Tuning a minibinder against a Nocardiopsaceae polyketide cyclase

The target, a polyketide cyclase from Nocardiopsaceae: MRLTRRTGLPEGLRSRISLQRGERVLAVTGGGADAALVATDRALHLPDGHAVPWEHIDRARWTEEGLTFTEEGHGRRVFGVEDPGRLAEVVYERVTATIVVSRHVPLEGGGEDGEGFRLVARRPPGGTDVSWQVHVDEGVDPQDPRVAALAGPELAALRAQMGV

The starting binder, 79 residues long: MEELERLKEIVLEIVRRRKGEKEAEEVLRDYEEEAKKKNERKLRSGLIIFLMNYDYDHLDDEEFRRAIKLFRRMLRRNQ

Folding the sequences together gives this model.
Amino acid sequence: MRLTRRTGLPEGLRSRISLQRGERVLAVTGGGADAALVATDRALHLPDGHAVPWEHIDRARWTEEGLTFTEEGHGRRVFGVEDPGRLAEVVYERVTATIVVSRHVPLEGGGEDGEGFRLVARRPPGGTDVSWQVHVDEGVDPQDPRVAALAGPELAALRAQMGV
Amino acid sequence: MEELERLKEIVLEIVRRRKGEKEAEEVLRDYEEEAKKKNERKLRSGLIIFLMNYDYDHLDDEEFRRAIKLFRRMLRRNQ
Repeated sequence: MRLTRRTGLPEGLRSRISLQRGERVLAVTGGGADAALVATDRALHLPDGHAVPWEHIDRARWTEEGLTFTEEGHGRRVFGVEDPGRLAEVVYERVTATIVVSRHVPLEGGGEDGEGFRLVARRPPGGTDVSWQVHVDEGVDPQDPRVAALAGPELAALRAQMGV
Repeated sequence: MEELERLKEIVLEIVRRRKGEKEAEEVLRDYEEEAKKKNERKLRSGLIIFLMNYDYDHLDDEEFRRAIKLFRRMLRRNQ
């Protein structure tokens, strides 16, 4: 699906989202204006008009419930999507484009799967500023003292290696 | 096409390395069954959904980065 900023959105949907100057629409889900997701080059616009920058989206997955992800500062989000198609491709490409570096650190006792956390450097699309995030694996308590104990030294080492 | 086939091969290698040959054979079987329907965009989307769901926590892997790079090239051609 190829959309333009002015002609590609259903009328009701366009009134609910706010696009920045130069922001391009890349994909729109079906399902009516009240349930549609609008993926742009900068953000995922939710049905209520809230825009989630791509660098704030983690652990995006496609399940029988639709698109699920963790939004920085909000937690888990779930949106029903019947035909992920083009949206799935845009979400994947846009989220991964914000990742400068990612390092997974397993915790002792993390089980067979080596559960732990990731240190991720993110950069907004078209931007230059890098921010560092700690994303715990599902099943790991974000307040687990082992996370803080390991994250600090690993982050310092990664920053020294990258000069950031 | 040729890039889709290469993306499939990279995805299968990631699956083989992470989950073993049996899982990779199951993925290939599913891919080939869907390929009979001759919808290249759906096949591409399926591979990317698999990568997104399967290996998100290991984004620093070289093979994963190769898959992303190839996929981005394919997307630019369709813009």

The site centered on a target helix running from about Gly85 to Ala97, which presented aromatic Tyr92 beside acidic Glu89 and Glu93. It extended to the target's Arg59 to Trp62 stretch and to Ile99 and Arg118. The binder met this surface with helix 3, helix 4 and the loop between them.

All structures here were modelled, and all effects on binding were predicted from those models rather than measured. Each step mutated the best binder so far, called the reference.

Step 1 changed isoleucine 49 to leucine and arginine 72 to lysine, and ranked far worse than the start. On helix 3, Ile49 had rested against the target's Trp62, Pro84 and Ala88. On helix 4, Arg72 had formed a salt bridge with target Glu93 and hydrogen bonds with Thr96. The variant could not be placed reliably, so it was unclear whether the altered branching or the missing guanidinium group mattered more.

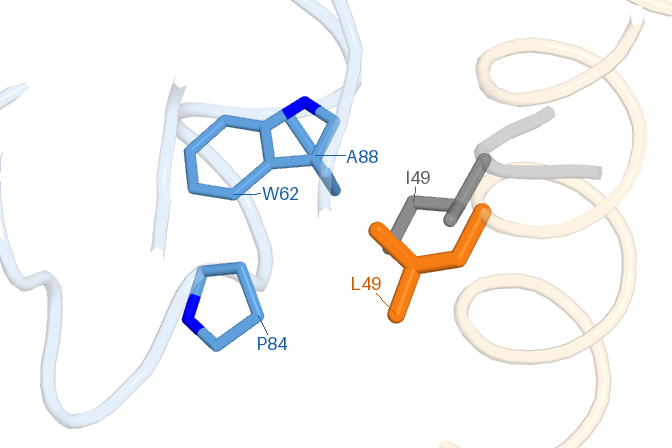
Isoleucine 49 (gray) to leucine (orange), with target Trp62, Pro84 and Ala88 in blue. Only one of the repeated predictions is pictured each time, with dashes for its possible hydrogen bonds; the text goes by what most predictions agree on, which may be fewer bonds.

In step 2, phenylalanine 64 to valine and leucine 75 to arginine were computed to be favorable. Leu75 on helix 4 had put a hydrocarbon against the target's Glu89 and Glu93, whereas arginine formed salt bridges with both. Val64 only grazed target Tyr92, where the phenylalanine had made firmer contact. Elsewhere, binder Asp57 gained a salt bridge to target Arg59, and binder Arg41 lost its bridge to Glu89. Charge matching at position 75 was a plausible cause, though neither mutation was tested alone. Both entered the reference.

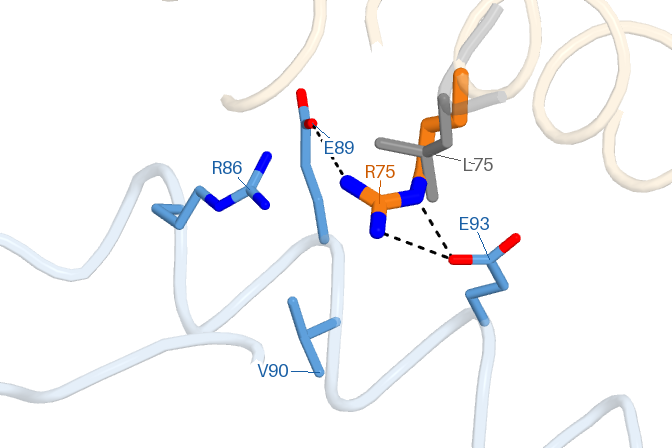
Leucine 75 to arginine, with target Arg86, Glu89, Val90 and Glu93.

Step 3 tried aspartate 57 to asparagine and phenylalanine 71 to arginine, and computed binding went down sharply. In the loop, Asp57 had paired with the target's Arg59, Arg61 and Arg118, while Phe71 on helix 4 had lain across target Glu89, Tyr92 and Glu93. No dependable complex emerged, leaving the lost charge and the lost ring as possible causes. The reference stayed.

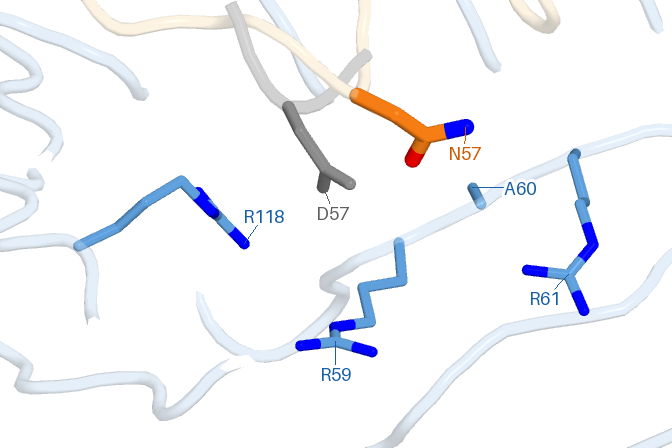
Aspartate 57 to asparagine, with target Arg59, Ala60, Arg61 and Arg118.

Step 4, asparagine 53 to proline with arginine 72 to isoleucine, was expected to reduce affinity greatly and was dropped. Asn53 on helix 3 had hydrogen bonded to the backbone of target Trp62, but proline touched only the neighboring Arg61. Ile72 gave up the arginine's hydrogen bonds to target Thr96. Neither new side chain could donate a hydrogen bond, and proline may also have strained the helix.

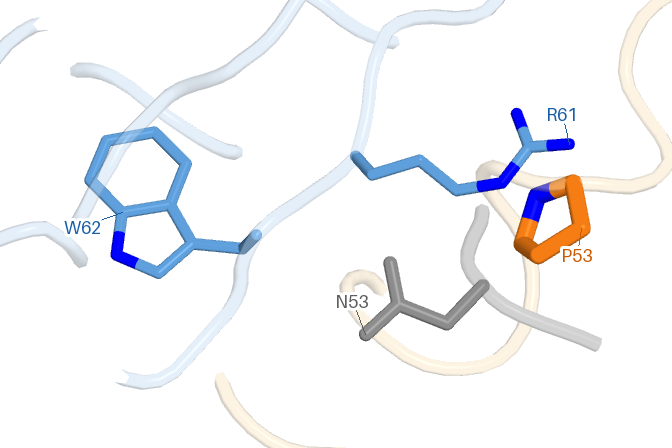
Asparagine 53 to proline, with target Arg61 and Trp62.

Step 5 combined isoleucine 49 to alanine, arginine 65 to tyrosine and glutamine 79 to asparagine, and ranked far worse than the reference. Ala49 still reached target Trp62 but fell short of Pro84 and Ala88. Position 65 on helix 4 had no lasting target contact in either form, and the terminal residue 79 only brushed the surface. Lost hydrophobic contact at 49 was therefore the likeliest explanation. None of the three was kept.

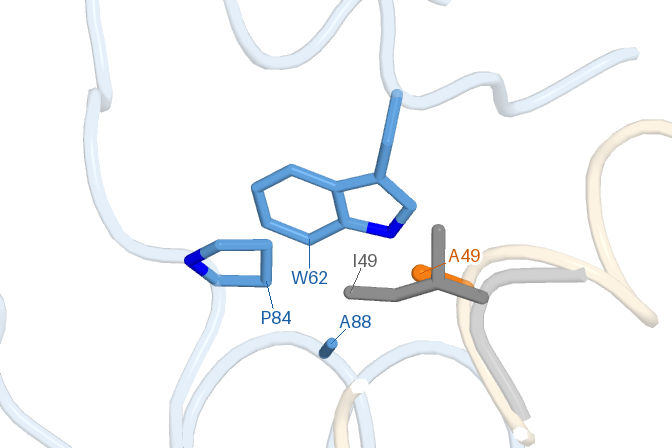
Isoleucine 49 to alanine, with target Trp62, Pro84 and Ala88.

In step 6, leucine 51 to asparagine, tyrosine 56 to asparagine and aspartate 57 to serine were computed to be strongly unfavorable, and were discarded. Leu51 on helix 3 had leaned on target Tyr92, loop residue Tyr56 had met target Arg59 and Val95, and Asp57 had engaged the target's arginines. Small neutral polar residues probably replaced these poorly, but there was no trustworthy model of the complex to check.

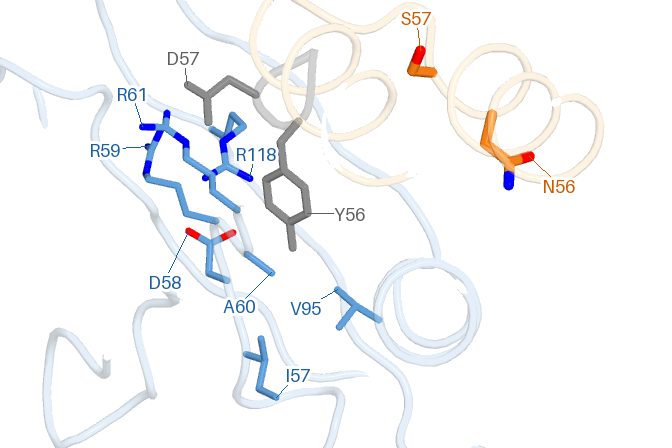
Tyrosine 56 to asparagine and aspartate 57 to serine, overlaid on the reference pose near target Arg59, Arg61, Val95 and Arg118.

With tyrosine 56 to leucine and arginine 75 to alanine in step 7, computed binding went down and the reference stood. Leu56 settled on the target's Ala60 and Tyr92 instead of Arg59 and Val95. Ala75 made no persistent contact, so the salt bridges to target Glu89 and Glu93 disappeared. The cost could have come from either position.

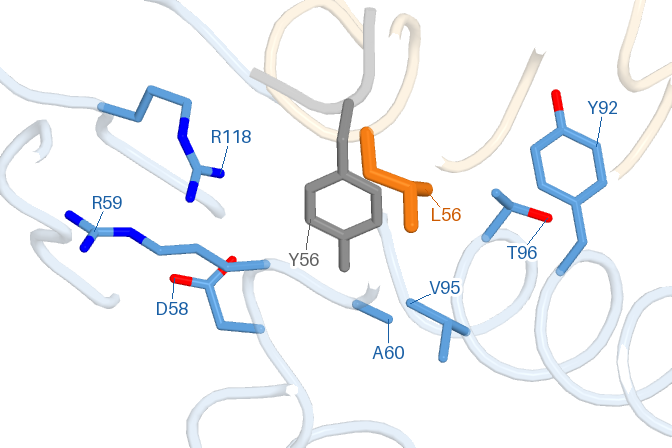
Tyrosine 56 to leucine, with target Arg59, Ala60, Tyr92 and Val95.

Step 8 changed serine 45 to threonine, phenylalanine 50 to leucine and histidine 58 to glutamate, and was expected to enhance affinity. On helix 3, Thr45 kept the serine's hydrogen bonds to target Glu89 and stayed against Gly85, though without the bond to its backbone. Position 50 on that helix and position 58 in the loop had no stable target contact before or after, while binder Leu59 picked up target Ile99. These contacts did not clearly explain the gain. All three mutations were carried forward.

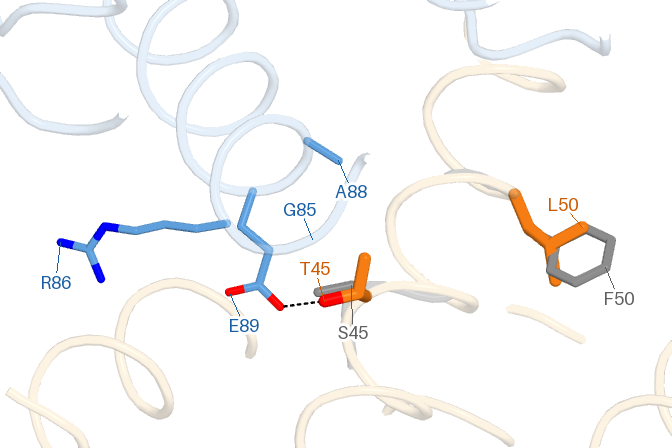
Serine 45 to threonine and phenylalanine 50 to leucine, with target Gly85, Arg86, Ala88 and Glu89.

Step 9, tyrosine 56 to asparagine with phenylalanine 71 to leucine, ranked worse and was not kept. Asn56 hydrogen bonded to target Arg59, where the tyrosine had rested, but the backbone bond to target Arg118 was gone. Leu71 held on to target Tyr92 while losing Glu89 and Glu93, and binder Thr45 lost its bonds to Glu89. The smaller side chains probably covered less of the site.

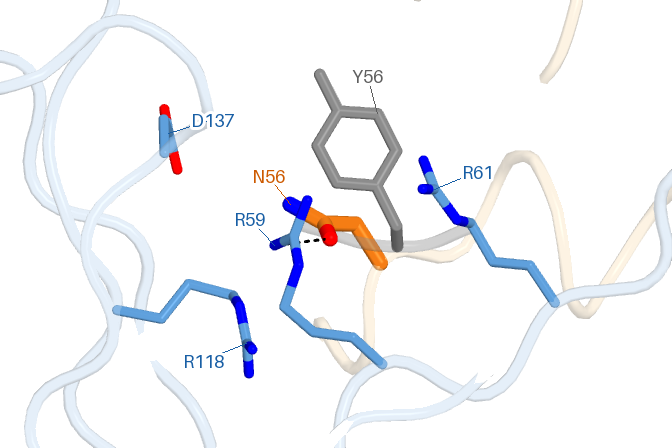
Tyrosine 56 to asparagine, with target Arg59, Arg61, Arg118 and Asp137.

Aspartate 57 to proline and phenylalanine 71 to asparagine, in step 10, sent computed binding far down. Pro57 exchanged the salt bridge with target Arg59 for contact with Thr96 and Ile99, and Asn71 no longer engaged the target. Since leucine had at least kept Tyr92 covered, the larger drop suggested a need for nonpolar bulk at 71, although the accompanying mutations differed. The reference was unchanged.

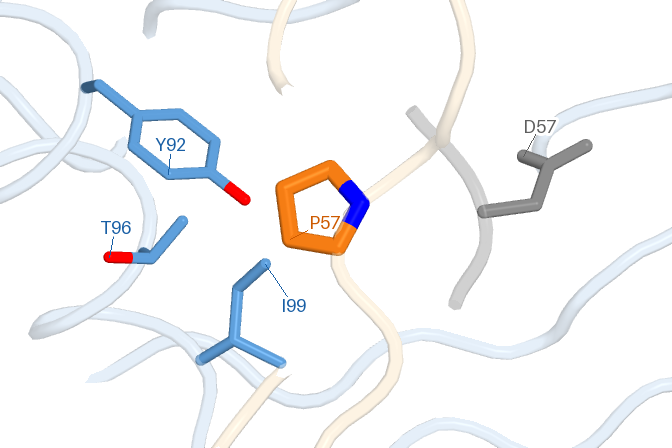
Aspartate 57 to proline, with the reference overlaid on the new pose beside target Tyr92, Thr96 and Ile99.

Step 11 made leucine 51 to lysine and arginine 75 to lysine, a pair computed to be highly unfavorable and left behind. The variant had no convincing placement on the target. Lys75 retained the positive charge that had complemented target Glu89 and Glu93, so suspicion fell more on Lys51, which introduced a charge where leucine had covered target Tyr92.

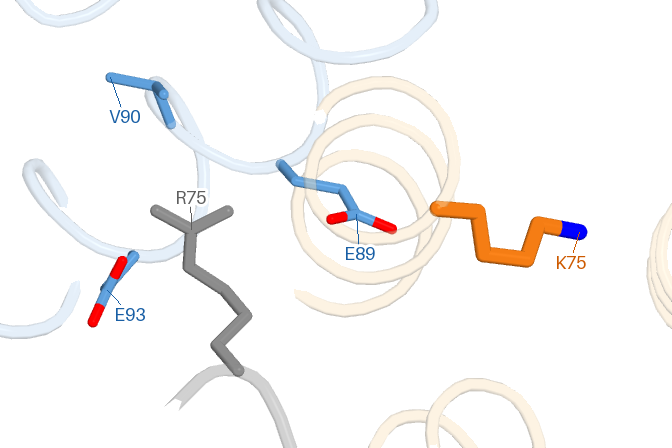
Arginine 75 to lysine, overlaid on the reference pose beside target Glu89, Val90 and Glu93.

In step 12, tyrosine 56 to tryptophan and aspartate 57 to asparagine ranked about level with the reference, which was retained. The larger ring spread over the target's Asp58, Arg59, Ala60 and Val95. Asn57 lost the salt bridge but hydrogen bonded to target Asp58 and His135, and through its backbone to Ser102. The new contacts may have offset the lost ones, and a charge at 57 appeared dispensable here.

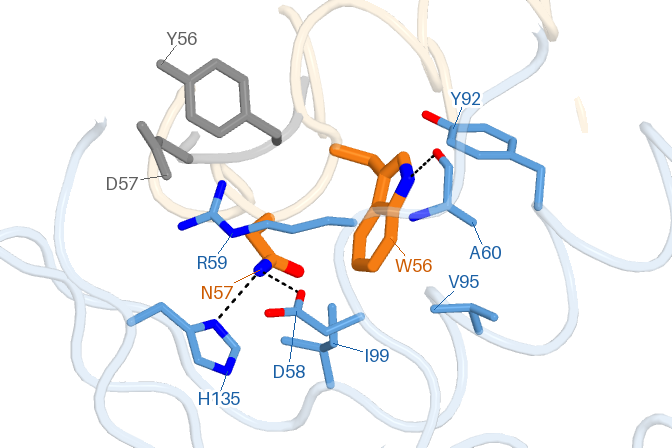
Tyrosine 56 to tryptophan and aspartate 57 to asparagine, with the reference overlaid on the new pose near target Asp58, Arg59, Val95 and His135.

Step 13 brought arginine 44 to lysine, aspartate 57 to tyrosine and leucine 59 to phenylalanine, and was expected to reduce affinity. Lys44 on helix 3 preserved the salt bridge to target Glu89. Tyr57 traded the bridge with target Arg59 for contact with Asp58, Val95 and Ile99, while Phe59 reached target Thr96 as well as Ile99. The contacts gave no clear reason for the decline, and the set was dropped.

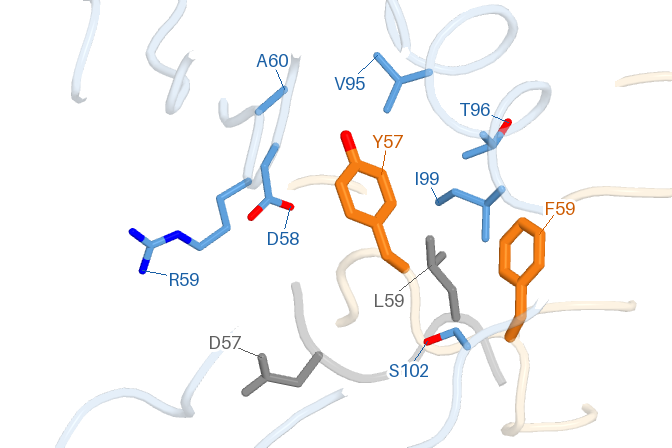
Aspartate 57 to tyrosine and leucine 59 to phenylalanine, with the reference overlaid on the new pose near target Asp58, Val95, Thr96 and Ile99.

Step 14, aspartate 57 to glutamine with arginine 75 to glutamine, left computed binding essentially unchanged and was not adopted. Gln57 stayed against target Arg118 and added a backbone hydrogen bond to it, while Gln75 only skimmed target Glu89 and Glu93. Both positions lost their salt bridges at little net cost, a caution against crediting step 2 wholly to charge pairing.

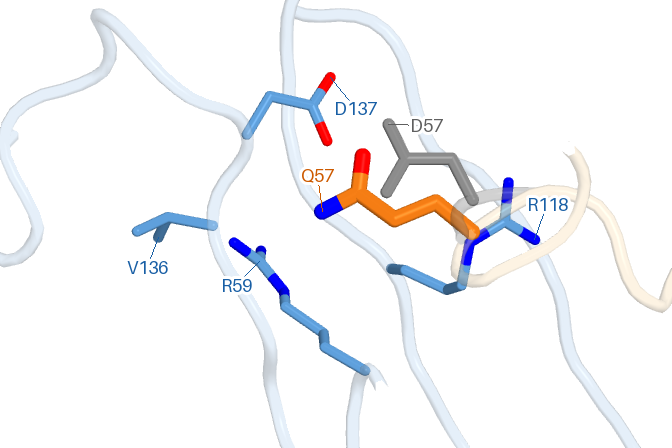
Aspartate 57 to glutamine, with target Arg59, Arg118, Val136 and Asp137.

In step 15, leucine 51 to glutamate and arginine 72 to methionine ranked far worse, and the reference held. Leu51 had covered target Tyr92, and Arg72 had hydrogen bonded to target Thr96 and the backbone of Glu93. The new complex was too uncertain to interpret. Every variant altering 51 or 72 had fared badly, suggesting that both mattered, though neither was changed alone.

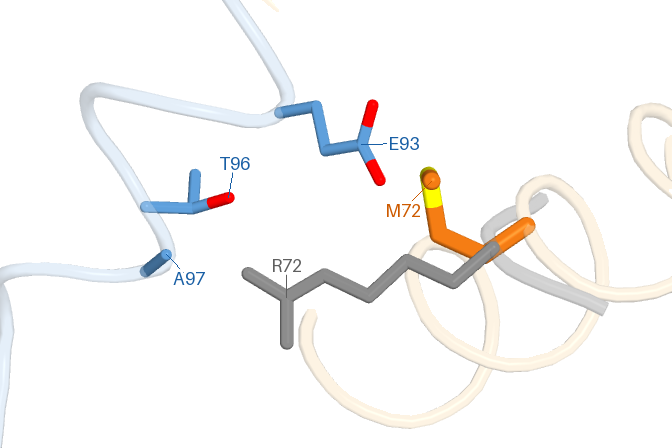
Arginine 72 to methionine, overlaid on the reference pose beside target Glu93, Thr96 and Ala97.

Step 16 paired arginine 44 to lysine with phenylalanine 71 to glutamate, and was computed to be very unfavorable. Glu71 still touched target Tyr92 but brought a negative charge close to Glu89, which Lys44 now scarcely reached. Repulsion was a reasonable inference, since Lys44 had managed its salt bridge in step 13. Neither mutation was kept.

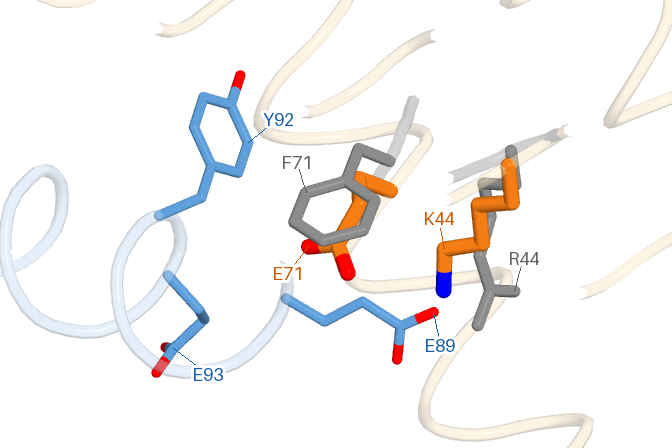
Phenylalanine 71 to glutamate and arginine 44 to lysine, with target Glu89, Tyr92 and Glu93.

Step 17 changed lysine 37 to arginine and methionine 52 to isoleucine, and computed binding went up. On helix 3, Ile52 kept the methionine's contacts with target Ala60 and Tyr92, lost Trp62, and added Arg61 and Ala88. Nearby, binder Ile48 took over from Ile49 against Ala88, binder Asp55 formed a salt bridge with Arg61, and binder Tyr56 bonded to the backbone of target Arg59, although Thr45 lost its bonds to target Glu89. Position 37 on helix 2 had no regular target contact, so the stiffer, branched isoleucine seemed the likelier contributor, without being isolated. Both mutations were kept.

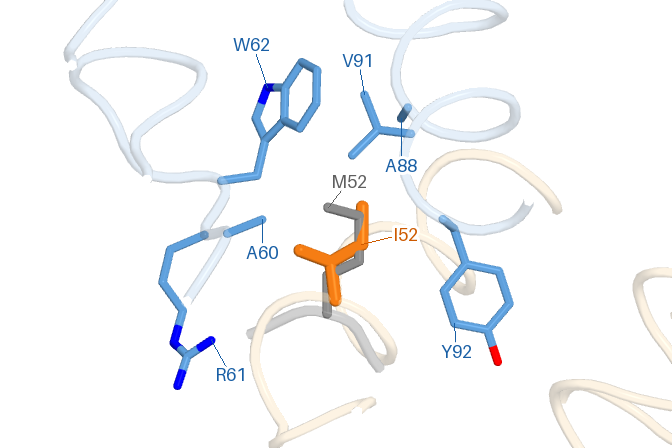
Methionine 52 to isoleucine, with target Ala60, Arg61, Trp62, Ala88, Val91 and Tyr92.

That design was the best overall and ranked far better than the start. It carried Arg37, Thr45, Leu50, Ile52, Glu58, Val64 and Arg75, and its interface was predicted with confidence.

The final binder: MEELERLKEIVLEIVRRRKGEKEAEEVLRDYEEEAKRKNERKLRTGLIILLINYDYDELDDEEVRRAIKLFRRMRRRNQ

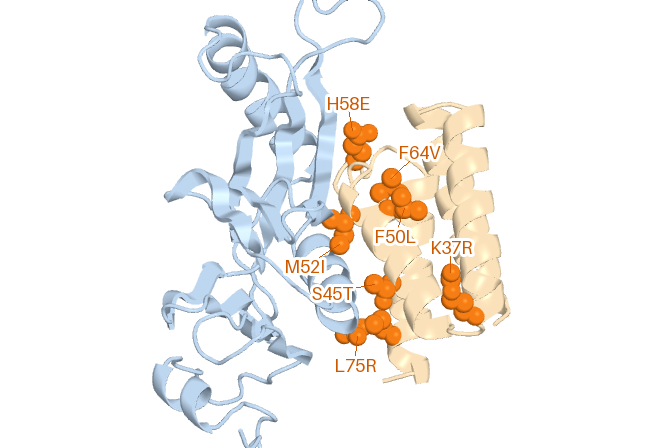
The final complex, with the target in pale blue, the binder in pale orange and the mutated side chains as orange spheres.

Overall, the predictions favored a nonpolar patch around target Tyr92, built from binder Ile48, Leu51, Ile52 and Phe71, with Ile49 against target Trp62 and Pro84. They also favored an aromatic residue at binder position 56 and a hydrogen-bonding asparagine at 53. Around this core, the best design matched charges, with binder Arg44 and Arg75 facing the target's Glu89 and Glu93 patch, and binder Asp55, Glu58 and Asp60 facing target Arg61 or Arg118. Neutral amides were tolerated at 57 and 75 in some combinations. Binder Arg72 looked worth keeping, although it made no steady contact in the final model.

The changes to avoid, as inferred from mutations made in groups, were polar or charged residues at 51 and 71, especially an acid near target Glu89, along with smaller side chains at 49 and 56 and proline at 53 or 57.